The site on this DNA alkylation repair protein from Erysipelothrix poses a mixed chemical problem. Its helices present arginines and lysines alongside acidic groups and tryptophans, and a loop offers exposed backbone. A minibinder of 63 residues has to accommodate charge, nonpolar surface and hydrogen bonding all at once.

The target sequence: MTYEETMEFLKTHASPSRRKSMIKQGAPETTLGVTLGPVRKLAKTMGINHELALQLWKSEVVDAQLLAVMLLDPKQISVVTAISMIGQAAYEPLQDDLMFRTLVAIPDYDLLKKELKADSRDAFQRAYWSMIVYEIGNDKMIDSARIEGILETVEAELVASPPQTQWMMNRALSEIGFRFSDYTQKCITIGETLGVYRDMKVAPGCTSAYAPAWIEAVVNRKRK

The starting binder: VDYFLVEFYDSDDDDDYQTYMVDSVERFRLRVLDLDPSGFAEILLADGSTLTATNKDGKVVIS

The predicted pose of the binder on its target:
């Protein structure tokens, strides 16, 4: 499909009520409000199409960018392009799709990680910590020294971190706590000491992002 | 407005999940309708139980 055909497909699947919800979540006013079911089906039919994905990304329409992430060839993404994309992702679900589906798979992963670590802007530190969360869940060779290094950084920096960074650092703390049984109690104690999200108002019976609560809910999860 | 923590799995063969603090039932419902038929959402309850939501033929089904 051409860029113009793809944009027409997206427009025909747009919903005013979904557009309103996405804008409330921080999506820009150019948002169409497309449900992702039809988008995923289209992406599966097309397969990887890096040239079309770059065109869709450049449109700065969040719905087109969500599709673009599904069509990108990570092997063709430079660190410069990756950093530019991170800076343009204005919608939290798009930020997470970009990082967890695509940018963790680029050839220059280590260089991207180094560049993001050095960038003090909130969105870029959030992206750096997304790479750390990815490693916690997917690096089968992760060892105690690396986990303990991550936890030292969390202890030093979590409380003072800006909001987007704080969210992803707190997720890293929680994921260590529920993925590595040797660290469960340590992560709970760190969360209790630091107090981030302790007072988050949550629906009755639900779980907050407060790391001790998050860790305990996952560790005690009853699945059928 | 009360928040709740939700995990979304876009399909059942995907170990990667996305976590959100959701501030309305309608925003939750719209995100569930974005799942593949094999995908699901879990609301983590404080007692370790979960509510599971799926997209079944364009409808949100809770279990």
């Amino acid at each position: 499909m051409t860029y113009e055909e793809t944009m027409e497909f997206l427009k025909t699947h747009a919903s005013p009520s979904r557009r309103k919800s996405m804008i409330k979540q921080g999506a820009p006013e150019t948002t169409l409000g497309v449900t992702l079911g039809p988008v995923r089906k289209l992406a599966k039919t097309m397969g990887i199409n890096h040239e079309l994905a770059l065109q869709l990304w450049k449109s700065e329409v969040v719905d087109a960018q969500l599709l673009a992430v599904m069509l990108l060839d990570p092997k063709q993404i430079s660190v410069v392009t990756a950093i530019s994309m991170i800076g343009q992702a204005a919608y939290e679900p798009l930020q997470d799709d970009l990082m967890f589906r695509t940018l963790v798979a680029i050839p220059d992963y280590d260089l991207l990680k180094k560049e993001l670590k050095a960038d003090s802007r909130d969105a870029f530190q959030r992206a750096y910590w997304s790479m750390i969360v990815y490693e916690i869940g997917n690096d089968k060779m992760i060892d105690s020294a690396r986990i303990e290094g991550i936890l030292e950084t969390v202890e030093a920096e979590l409380v003072a971190s800006p909001p987007q960074t704080q969210w992803m650092m707190n997720r890293a703390l929680s994921e260590i706590g529920f993925r590595f049984s040797d660290y469960t109690q340590k992560c709970i104690t760190i969360g209790e000491t630091l107090g981030v999200y302790r007072d988050m108002k949550v629906a009755p019976g639900c779980t907050s992002a407060y790391a001790p609560a998050w860790i305990e809910a996952v560790v005690n999860r009853k699945r059928k | 407005v009360d928040y709740f923590l939700v995990e979304f799995y876009d399909s059942d063969d995907d170990d990667d999940y996305q976590t959100y603090m959701v501030d309305s039932v309608e925003r939750f419902r719209l995100r569930v309708l974005d799942l593949d038929p094999s995908g699901f959402a879990e609301i983590l309850l404080a007692d370790g139980s979960t509510l599971t939501a799926t997209n079944k033929d364009g409808k949100v089904v809770i279990s």

At the start, binder residues Y3, L5, L44 and A46 form backbone hydrogen bonds with the target loop between K201 and T207, while the binder's helix lies near target R18 and R40. Nothing here has been measured: all structures and effects on binding are computed predictions.

## Trial 1: F4M

In the F4M variant, predicted recognition of the target is better than in the starting design. Position 4, in the binder's first strand, rests against target C206 with either side chain, while binder Y20 loses contact with target E92. Methionine, nonpolar but flexible, may fit the loop more comfortably than a rigid ring. F4M is carried forward.

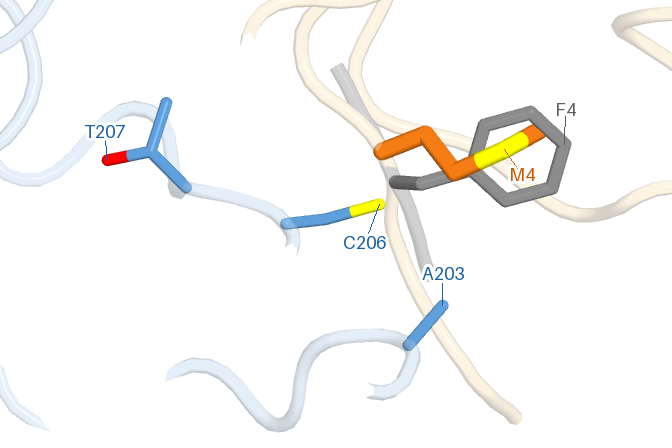
F4M, with the old side chain in gray, the new one in orange, and target A203, C206 and T207 in blue. Throughout, dashed lines are the polar contacts of just the one model drawn; the text follows the consensus of the predictions, so the two can differ.

## Trial 2: L30K

Introducing L30K into the binder sharply lowers its predicted affinity. In the binder's helix, leucine nestles against target R18, S21 and Q25, and its backbone hydrogen-bonds to R18. Lysine trades all this for a hydrogen bond to target S17, and binder D36 loses its salt bridge to target R40. Lost packing and a positive charge near R18 probably both hurt. Leucine stays.

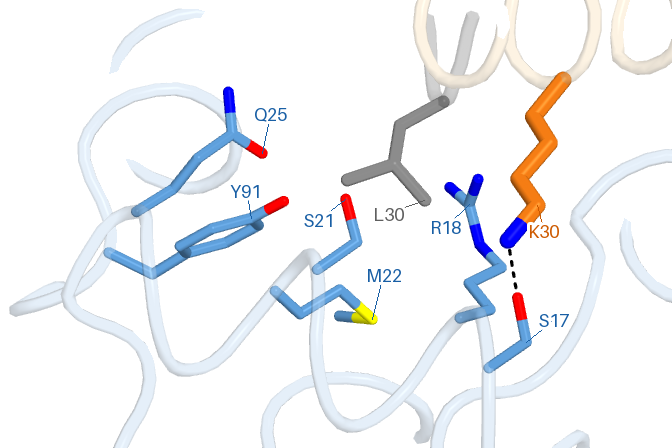
L30K beside target S17, R18, S21 and Q25.

## Trial 3: E26Y

Introducing E26Y is expected to leave binding about the same. This helix position switches its hydrogen bond from target S21 to S17, plausibly an even exchange of one serine partner for another. The mutation is not kept.

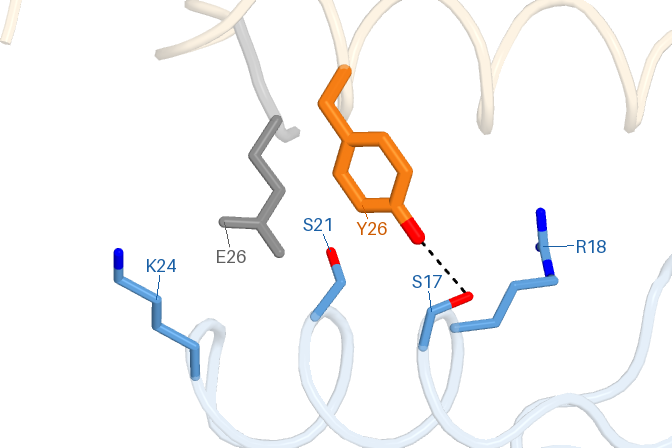
E26Y with target S17, R18, S21 and K24.

## Trial 4: Y9L

The thing to know about Y9L is that it weakens the modelled interaction. The first-strand tyrosine only grazes target R221 and R223, and leucine finds no lasting partner. Among other shifts, binder Y3 loses its backbone hydrogen bond to target K201. Tyrosine's reach and hydroxyl may suit the arginines better, and it stays.

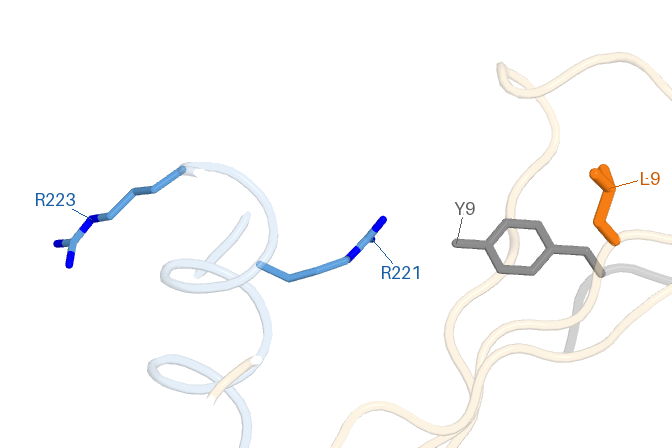
Y9L near target R221 and R223.

## Trial 5: D23K

The D23K variant looks, in the prediction, neither better nor worse than the best design so far. The loop aspartate hardly reaches target Q25, whereas lysine lies against target W167 and forms a salt bridge with E92. Losses elsewhere, including the backbone bond from binder Y3 to target K201, may cancel that gain. D23K is set aside.

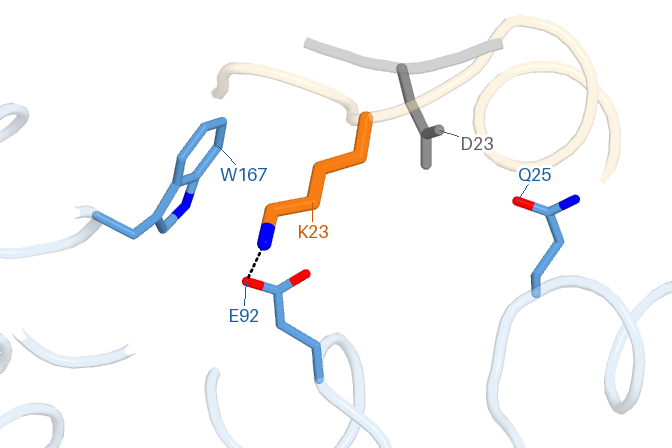
D23K with target Q25, E92 and W167.

## Trial 6: M4Y

In the M4Y variant, the binder's predicted hold on the target is weaker. Tyrosine contacts target A203 in place of C206. Together with the earlier phenylalanine, this suggests that an aromatic ring fits this strand position less well than methionine, which is retained.

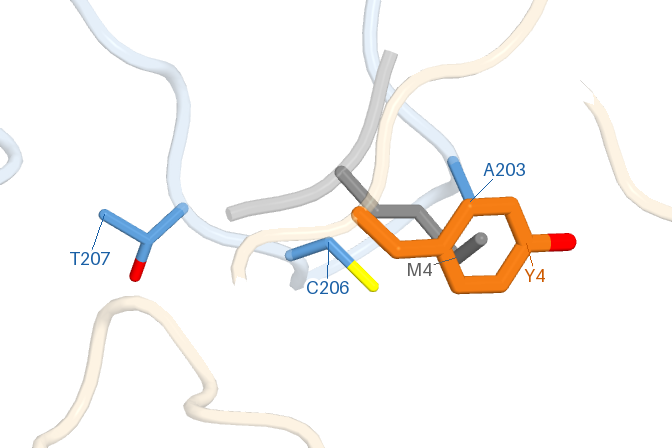
M4Y beside target A203, C206 and T207.

## Trial 7: M4Q

In the M4Q variant, computed recognition of the target is poorer. Glutamine touches target C206 just as methionine does, so the contacts do not explain the drop. The two are similar in length and flexibility, which hints that a polar amide suits this spot less than a nonpolar thioether. M4 stays.

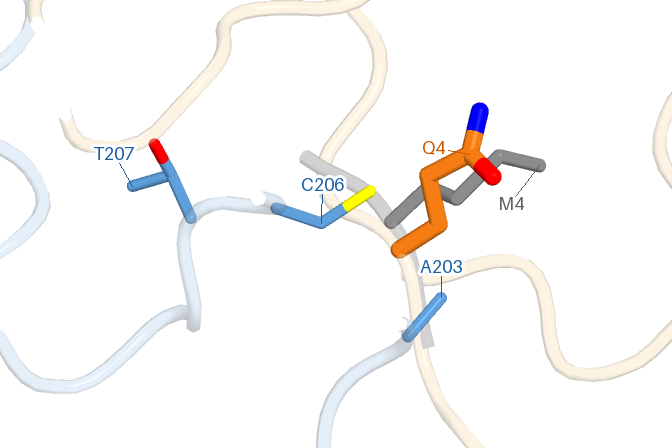
M4Q beside target A203, C206 and T207.

## Trial 8: L44A

Introducing L44A into the binder greatly lowers its predicted affinity. This loop leucine pairs its backbone with target T207 and presses against T207, A217 and V218. With alanine, the binder cannot be placed reliably, so there are no new contacts to read. The larger side chain probably anchors the loop, and it is kept.

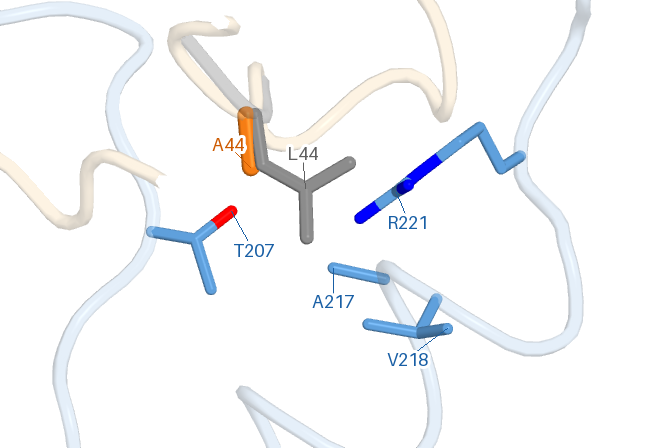
L44A with target T207, A217, V218 and R221.

## Trial 9: L35F

Introducing L35F is predicted to lower binding. At this loop position, both leucine and phenylalanine merely brush target R40, so direct contacts explain little. Neighboring binder D36 stops packing against R40, but that also happens with E26Y and D23K at no net cost. L35F is dropped.

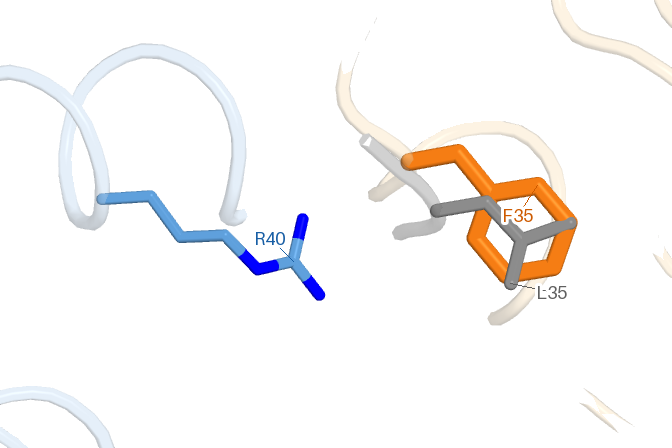
L35F near target R40.

## Trial 10: Y17V

The thing to know about Y17V is that it weakens the predicted interaction. Neither the loop tyrosine in the best design so far nor the valine holds a consistent contact with the target, leaving the cause unclear. An effect on the binder's own loop shape is possible. Tyrosine stays.

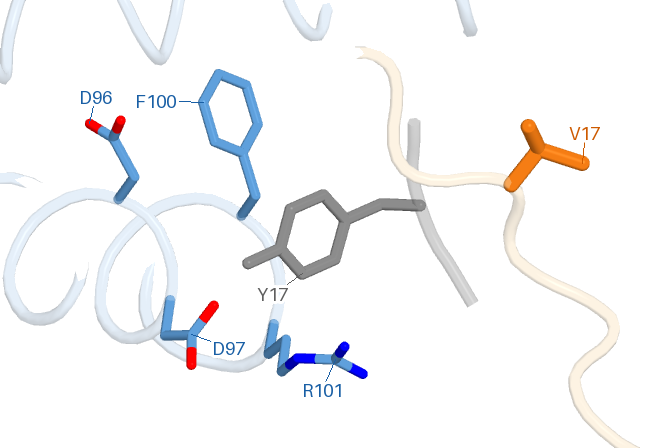
Y17V with target D96, D97, F100 and R101.

## Trial 11: Y3I

The Y3I variant looks like a worse binder in the model than the best design so far. In this loop, isoleucine keeps tyrosine's contact with target M200 and adds V202. However, the backbone hydrogen bond to target K201 disappears, though the one to A203 survives. Extra packing apparently fails to make up for looser backbone pairing, and Y3 is retained.

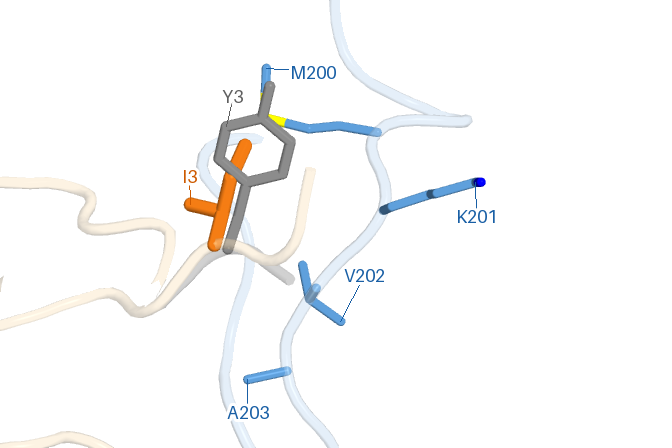
Y3I along target M200, K201, V202 and A203.

## Trial 12: L44D

In the L44D variant, the binder's computed hold is far weaker. As with alanine, no trustworthy bound arrangement emerges. Aspartate would bring a charge to where leucine meets the nonpolar target A217 and V218. Both replacements point to a need for hydrophobic bulk, and leucine remains.

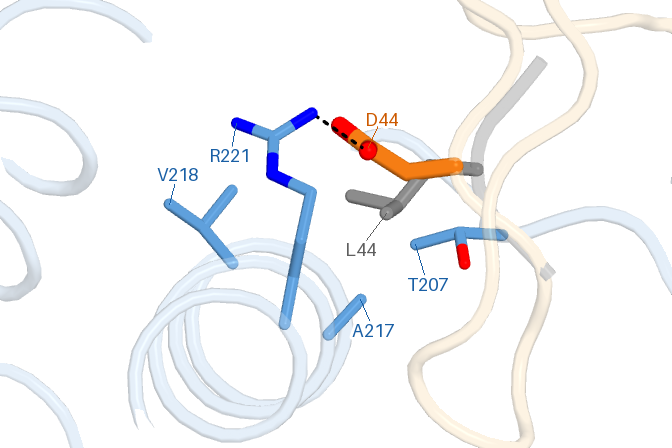
L44D with target T207, A217, V218 and R221.

## Trial 13: T19V

In the T19V variant, predicted recognition of the target is far better. Threonine, in the binder's second strand, makes only glancing contact with target R171, while valine packs against both R171 and W214. Swapping a hydroxyl for a methyl preserves the branched shape and probably suits the tryptophan ring and the arginine's hydrocarbon stem.

Elsewhere, binder D2 gains a salt bridge to target K201, and binder Y9 a hydrogen bond to target R223. T19V joins F4M in the best design so far.

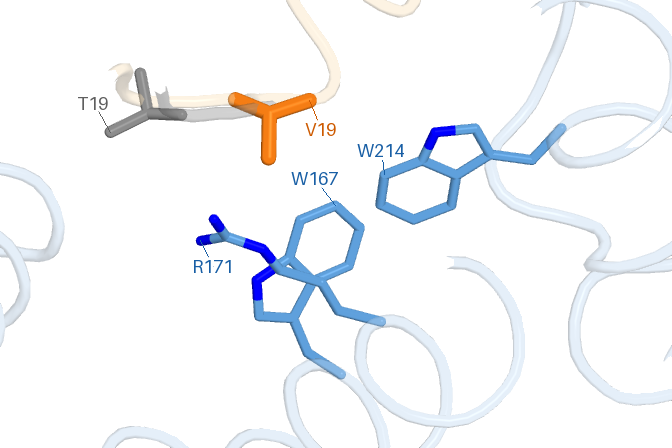
T19V with target W167, R171 and W214.

## Trial 14: D34Y

Introducing D34Y into the binder steeply lowers its modelled affinity. This helix aspartate forms a salt bridge with target R18 and hydrogen-bonds to the backbone of target L36, while its own backbone bonds to target R40. Tyrosine simply leans on target R18 and T35, and binder R27 loses its hold on target Q25. A bulky neutral ring seems unable to replace the compact carboxylate's polar network. D34 stays.

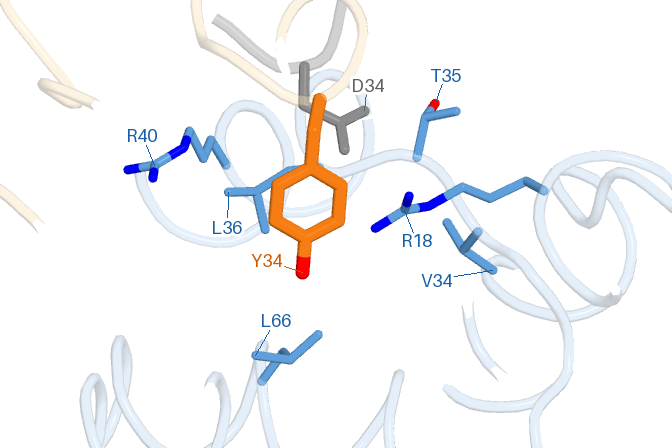
D34Y among target R18, T35, L36 and R40.

## Trial 15: D10E

Introducing D10E is expected to leave binding intact. The loop aspartate forms salt bridges with target R40 and R101, and glutamate keeps only the one to R40. Binder Y20 meanwhile gains a hydrogen bond to target D96. Retaining the negative charge may be enough here, but with no clear gain, D10E is not adopted.

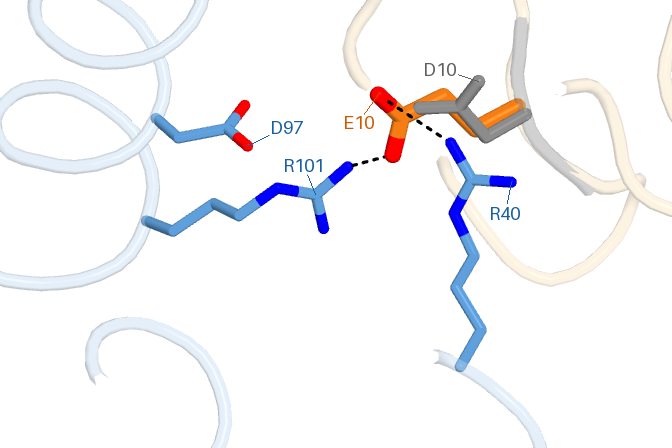
D10E with target R40, D97 and R101.

## The final design

The best design overall is F4M/T19V, predicted to bind far better than the start, with a confidently modelled interface.

Its sequence: VDYMLVEFYDSDDDDDYQVYMVDSVERFRLRVLDLDPSGFAEILLADGSTLTATNKDGKVVIS

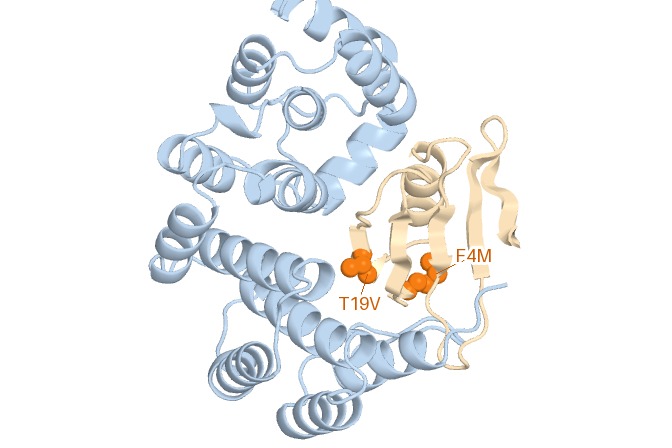
The final complex, with the target in pale blue, the binder in pale orange and the F4M/T19V side chains as orange spheres.

## What this target wants

The predictions favor a binder that pairs its backbone with the target's K201 to T207 loop through positions 3, 5, 44 and 46, supported by well-fitted nonpolar side chains. That means leucine at 44 against target V218, valine at 19 against target R171 and W214, and methionine at 4 against target C206. In the binder's helix, they favor leucine at 30 beside target R18.

Acidic residues meet the target's positive charges: aspartate at binder position 34 for target R18, and either aspartate or glutamate at 10 for target R40. Binder E7 and E42 also pair with target R221 and R223, though no trial tests them.

The changes to avoid most, by predicted cost, are alanine or aspartate at 44, lysine at 30 and tyrosine at 34. The predictions also disfavor a ring or an amide at 4, phenylalanine at 35, and the smaller aliphatic replacements tried for tyrosines 3, 9 and 17, even where those positions show little direct contact with the target.